The target is the PNT domain of human GA-binding protein alpha chain.

Target sequence: AALEGYRKEQERLGIPYDPIQWSTDQVLHWVVWVMKEFSMTDIDLTTLNISGRELCSLNQEDFFQRVPRGEILWSHLELLRKYV

Starting antibody Fv, numbered sequentially along each chain: VH: QITLKESGPTLVKPTQTLTLTCTFSGFSLSASLGAVSWIRQPPGKALEWLASIFLTEYIVYNPSLKSRLTVTKDTSKNQVVLTMTNMDPVDTATYYCARMKGLRFDYWGQGTLVTVSS VL: DIQMTQSPSSLSTSVGDRVTITCRASQDVSNSLAWYQQKPGKAPKLLIYDASTLQSGVASRFSGSGSGTDFTFTISSLQPEDVATYFCQQSRSYPLTFGQGTKLEIK

All structures and binding effects described here are computed predictions, not measurements.

## Variant 1

Heavy-chain A31 grazes target R12 and L13, while heavy-chain L33 rests against target H29 and V32. What do A31T and L33P do together?

Prediction: Binding is improved, and this variant becomes the parent. T31 has no stable contact and P33 keeps only H29, but heavy-chain L55 now reaches target K36. Proline may help by restricting the loop's shape.

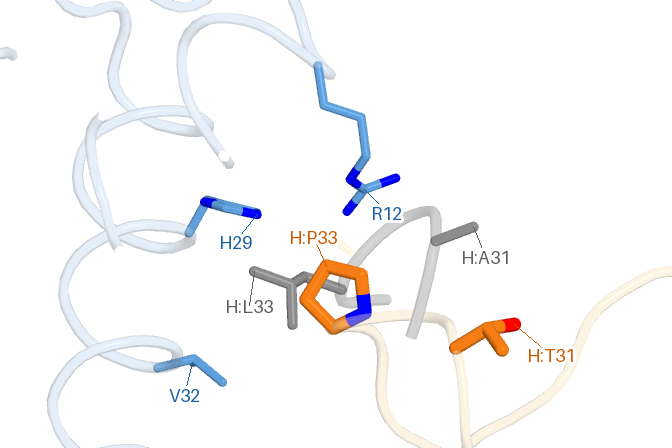
Heavy-chain L33P and A31T near target R12, H29 and V32, with old side chains gray, new ones orange and target residues blue. These views use one predicted model apiece and draw its polar contacts as dashes; some don't hold up in repeat predictions, and the text doesn't count them.

## Variant 2

Heavy-chain A35 makes no lasting contact, whereas light-chain S91 hydrogen-bonds to target N49 through backbone and side chain. How do A35S and S91T fare?

Prediction: The pair is predicted to weaken binding greatly, so the parent stays. No reliable pose emerges. Threonine's extra methyl might crowd N49, but either mutation could be responsible.

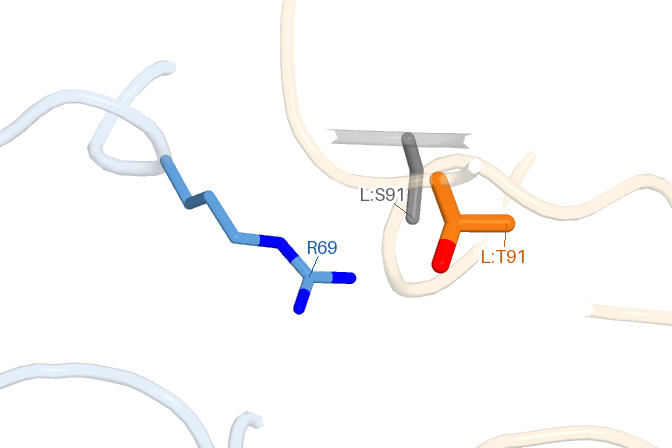
Light-chain S91T with target R69, the old binder overlaid on the new pose.

## Variant 3

Light-chain S32 hydrogen-bonds to target N49, and light-chain Y94 lies against target D44 and T46. What follows from S32K with Y94F?

Prediction: This variant is predicted to bind more tightly and becomes the parent. K32 bonds to the backbone of N49, and F94 keeps T46. The pose shifts: heavy-chain S30, P33 and T56 gain target R12, I15 and V32, respectively, while heavy-chain contacts with target K36 and I43 are lost. Lysine's reach or the less polar ring may favor this arrangement.

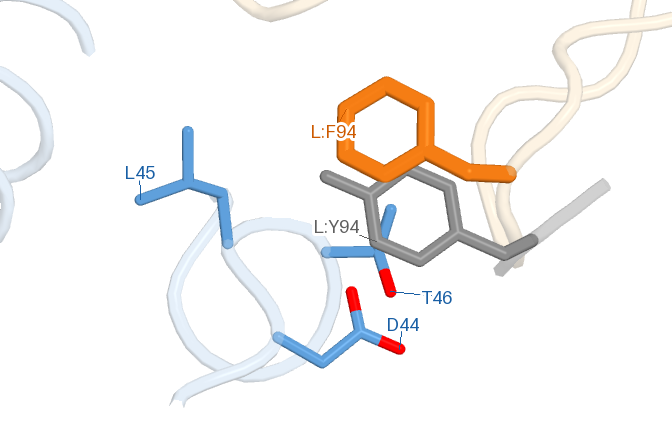
Light-chain Y94F beside target D44, L45 and T46.

## Variant 4

Heavy-chain T31 now brushes target L13, and light-chain F94 contacts target T46. What happens on reverting both, with T31A and F94Y?

Prediction: Binding is reduced, and the parent is kept. A31 still brushes L13, and Y94 spans target D44, L45 and T46, but heavy-chain P33 and L103 lose target I15 and L28, respectively. Those losses may outweigh tyrosine's broader contact.

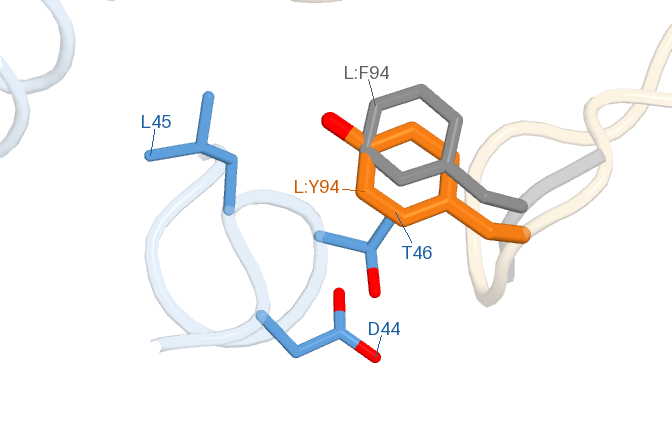
Light-chain F94Y beside target D44, L45 and T46.

## Variant 5

Heavy-chain K101 lies against target D25 and forms a salt bridge with it. Does K101R make a difference?

Prediction: The mutation is predicted to strengthen binding and is carried forward. R101 keeps a positive charge against D25 but lacks the salt bridge, so the contacts do not explain the gain.

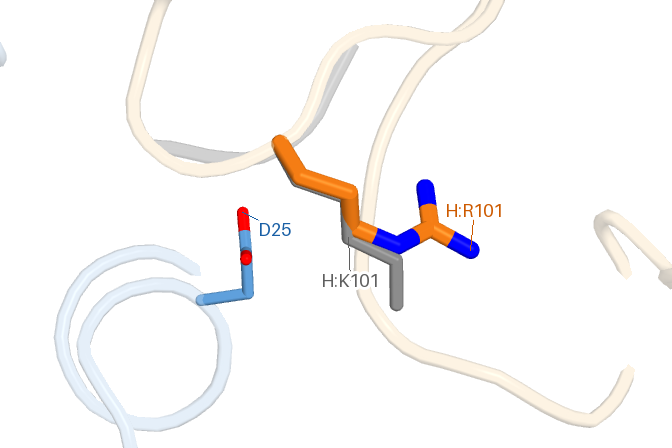
Heavy-chain K101R beside target D25.

## Variant 6

Heavy-chain G34 skims target D25, and the backbone of heavy-chain G102 hydrogen-bonds to target D25 and N49. What is the effect of G34K with G102Y?

Prediction: The pair is predicted to be harmful and is dropped. K34 finds no stable partner, while Y102 presses against target D25 and L28 without the backbone bonds. The pose shifts, separating heavy-chain F54 from target L45. The added bulk may prevent a close backbone approach.

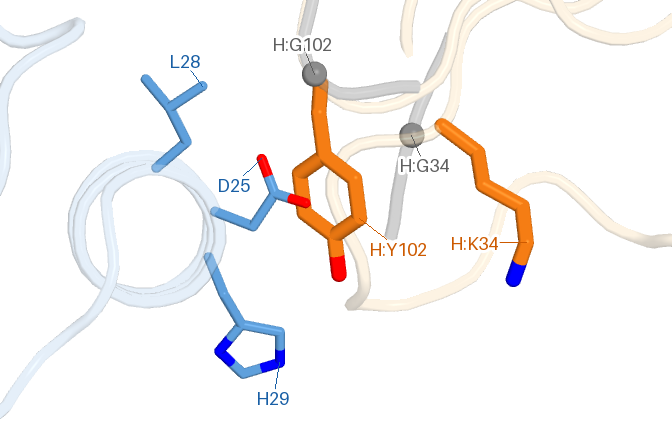
Heavy-chain G102Y and G34K near target D25, L28 and H29, the old binder overlaid on the new pose.

## Variant 7

Heavy-chain L55 contacts target L13, and heavy-chain T56 contacts target V32. How does binding respond to L55S with T56L?

Prediction: Binding is slightly improved, making this the parent. S55 only grazes target H29 and V32, but L56 covers target V32, W33 and K36. Leucine probably suits this helical patch, where even lysine offers a nonpolar stem.

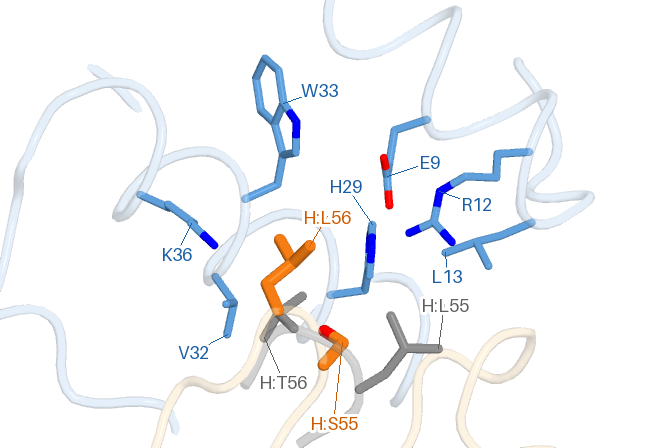
Heavy-chain T56L and L55S near target L13, H29, V32, W33 and K36.

## Variant 8

Heavy-chain T31 lightly touches target L13, and heavy-chain R101 rests on target D25. What comes of T31Y with R101H?

Prediction: Binding is essentially unchanged, and the parent stays. Y31 merely skims target R12 and L13, while H101 keeps the D25 contact and adds a hydrogen bond. Histidine appears to be a workable partner for this aspartate.

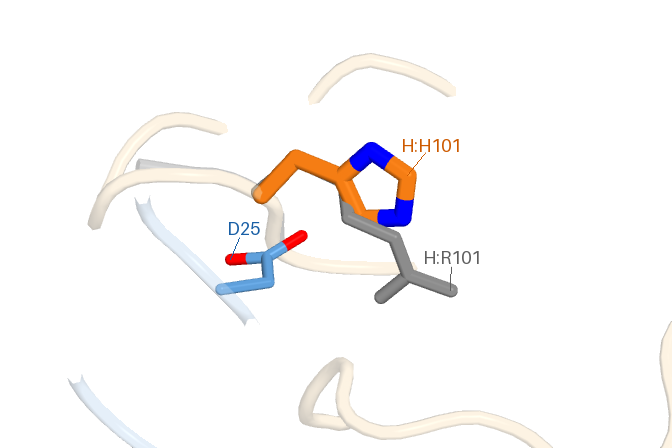
Heavy-chain R101H beside target D25.

## Variant 9

Heavy-chain T31 grazes target L13, while heavy-chain L56 covers target V32, W33 and K36. How do T31D and L56T compare with the parent?

Prediction: The variant is predicted to bind far more weakly and is set aside. D31 still grazes L13, T56 loses W33, and heavy-chain P33 loses target H29. A smaller nonpolar surface at 56 is a likely cause, though the new charge may contribute.

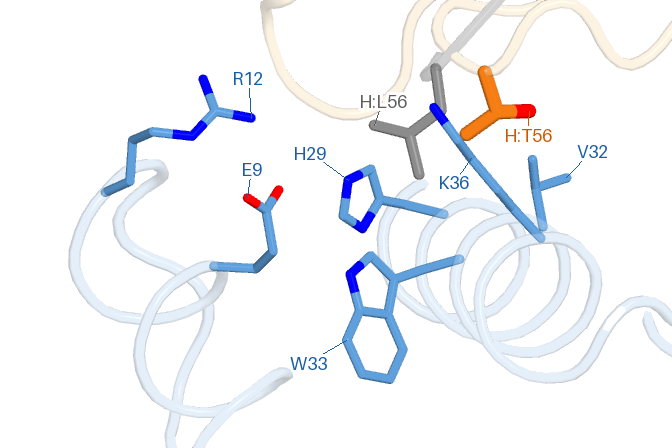
Heavy-chain L56T near target H29, V32, W33 and K36.

## Variant 10

Heavy-chain Y58 sits against target V32, M35 and L45, and heavy-chain G102 makes backbone bonds to target D25 and N49. What do Y58M and G102S change?

Prediction: Binding is reduced, so neither is kept. M58 touches the same residues, and S102 retains the backbone bonds while adding contact with target T24 and a side-chain bond to D25. These contacts leave the loss unexplained, although flexible methionine may fit less well than a ring.

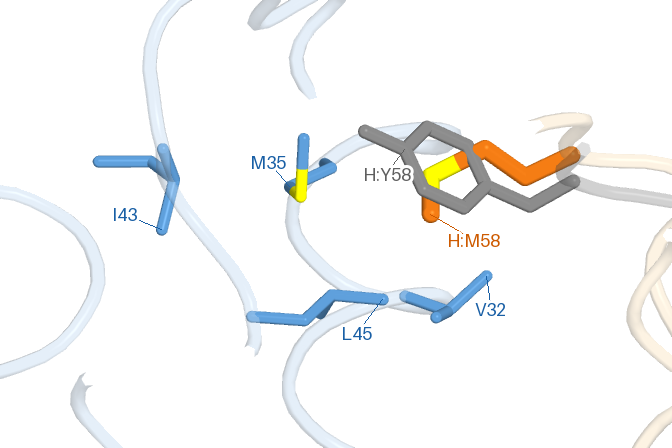
Heavy-chain Y58M among target V32, M35, I43 and L45.

## Variant 11

Heavy-chain Y58 meets target V32, M35 and L45, while light-chain K32 bonds to the backbone of target N49. What results from Y58F with K32Y?

Prediction: Together they are predicted to weaken binding, and the parent stands. F58 keeps the same neighbors, and Y32 preserves the bond while leaning against N49. The contacts show no clear cause, but the lost hydroxyl or positive charge may matter.

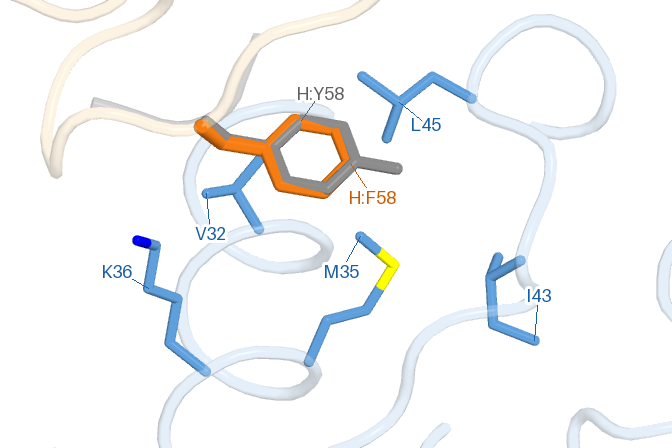
Heavy-chain Y58F among target V32, M35, K36, I43 and L45.

## Variant 12

Heavy-chain L56 lies across target V32, W33 and K36, and light-chain F94 rests on target T46. How does L56G with F94R fare?

Prediction: Binding is greatly reduced, and the pair is discarded. G56 scarcely reaches K36, R94 only brushes target I43, D44 and T46, and heavy-chain Y58 loses target L45. The loss of nonpolar packing from both chains probably accounts for the drop.

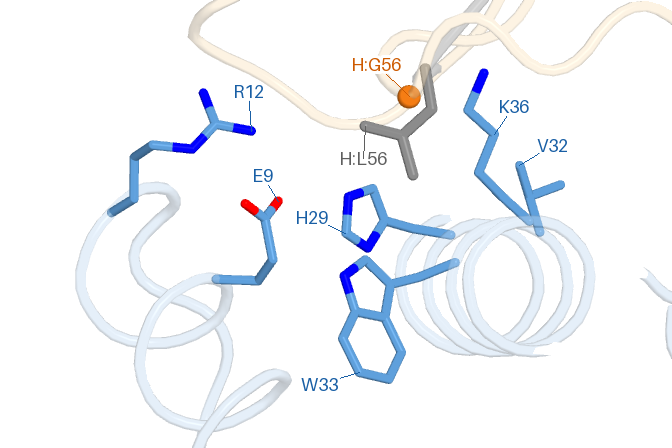
Heavy-chain L56G near target H29, V32, W33 and K36.

## Variant 13

The backbone of heavy-chain S30 bonds to target R12, and heavy-chain R101 contacts target D25. What happens with S30A and R101K?

Prediction: The pair is predicted to be harmless but no help, so the parent remains. A30 keeps the bond, which needs no serine hydroxyl, and K101 still contacts D25. Arginine's earlier advantage may depend on its surroundings or be offset here by S30A.

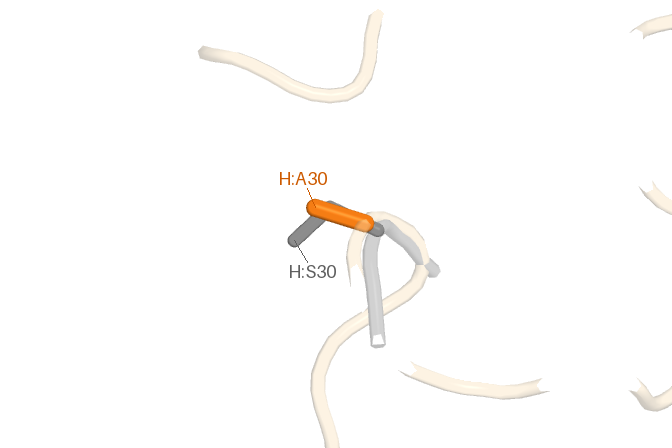
Heavy-chain S30A, with no target residue near enough to be drawn.

## Variant 14

Heavy-chain L56 contacts target V32, W33 and K36, and light-chain K32 bonds to the backbone of target N49. What do L56T and K32S do?

Prediction: This variant is predicted to bind much more weakly and is not retained. T56 keeps V32 and bonds to K36 through its own backbone but loses W33, while S32 hardly reaches N49. Both shorter side chains may contribute, and the parallel with variant 9 points toward position 56.

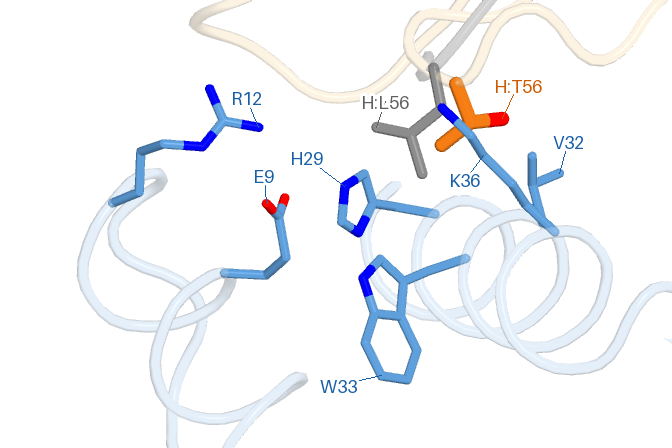
Heavy-chain L56T near target H29, V32, W33 and K36.

## What the predictions favor

The best design is variant 7, predicted to bind far more tightly than the start. It carries heavy-chain A31T, L33P, L55S, T56L and K101R, plus light-chain S32K and Y94F.

Final sequence: VH: QITLKESGPTLVKPTQTLTLTCTFSGFSLSTSPGAVSWIRQPPGKALEWLASIFSLEYIVYNPSLKSRLTVTKDTSKNQVVLTMTNMDPVDTATYYCARMRGLRFDYWGQGTLVTVSS VL: DIQMTQSPSSLSTSVGDRVTITCRASQDVSNKLAWYQQKPGKAPKLLIYDASTLQSGVASRFSGSGSGTDFTFTISSLQPEDVATYFCQQSRSFPLTFGQGTKLEIK

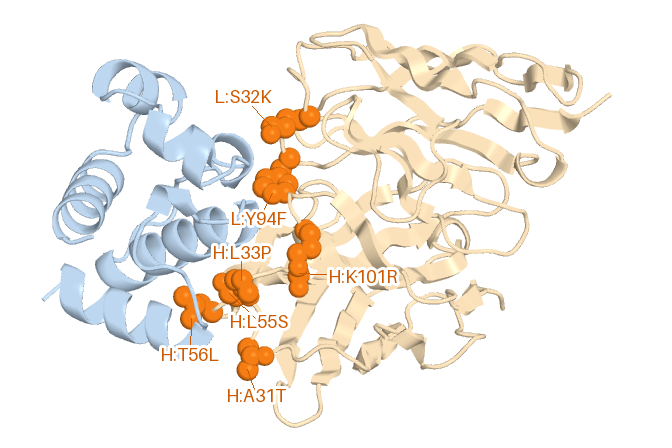
The final complex, with the target pale blue, the binder pale orange and side chains that differ from the start as orange spheres.

The predictions favor nonpolar cover over target V32, W33, M35, K36 and L45, supplied by heavy-chain F54, L56 and Y58, with heavy-chain P33 against target H29. Near target D25, they favor arginine at heavy-chain 101, though histidine and lysine appear tolerated. Heavy-chain G102 offers its backbone to target D25 and N49, while heavy-chain L103 covers target L28, T46 and N49. On the light chain, they favor lysine at 32 reaching target N49 and phenylalanine at 94 against target T46.

Changes to avoid include shrinking heavy-chain L56, replacing heavy-chain Y58, enlarging heavy-chain G102, and introducing light-chain S91T or F94R. Each came with a second mutation, so individual blame is an inference. The most consistent warning concerns L56: every variant that replaces it has much weaker predicted binding.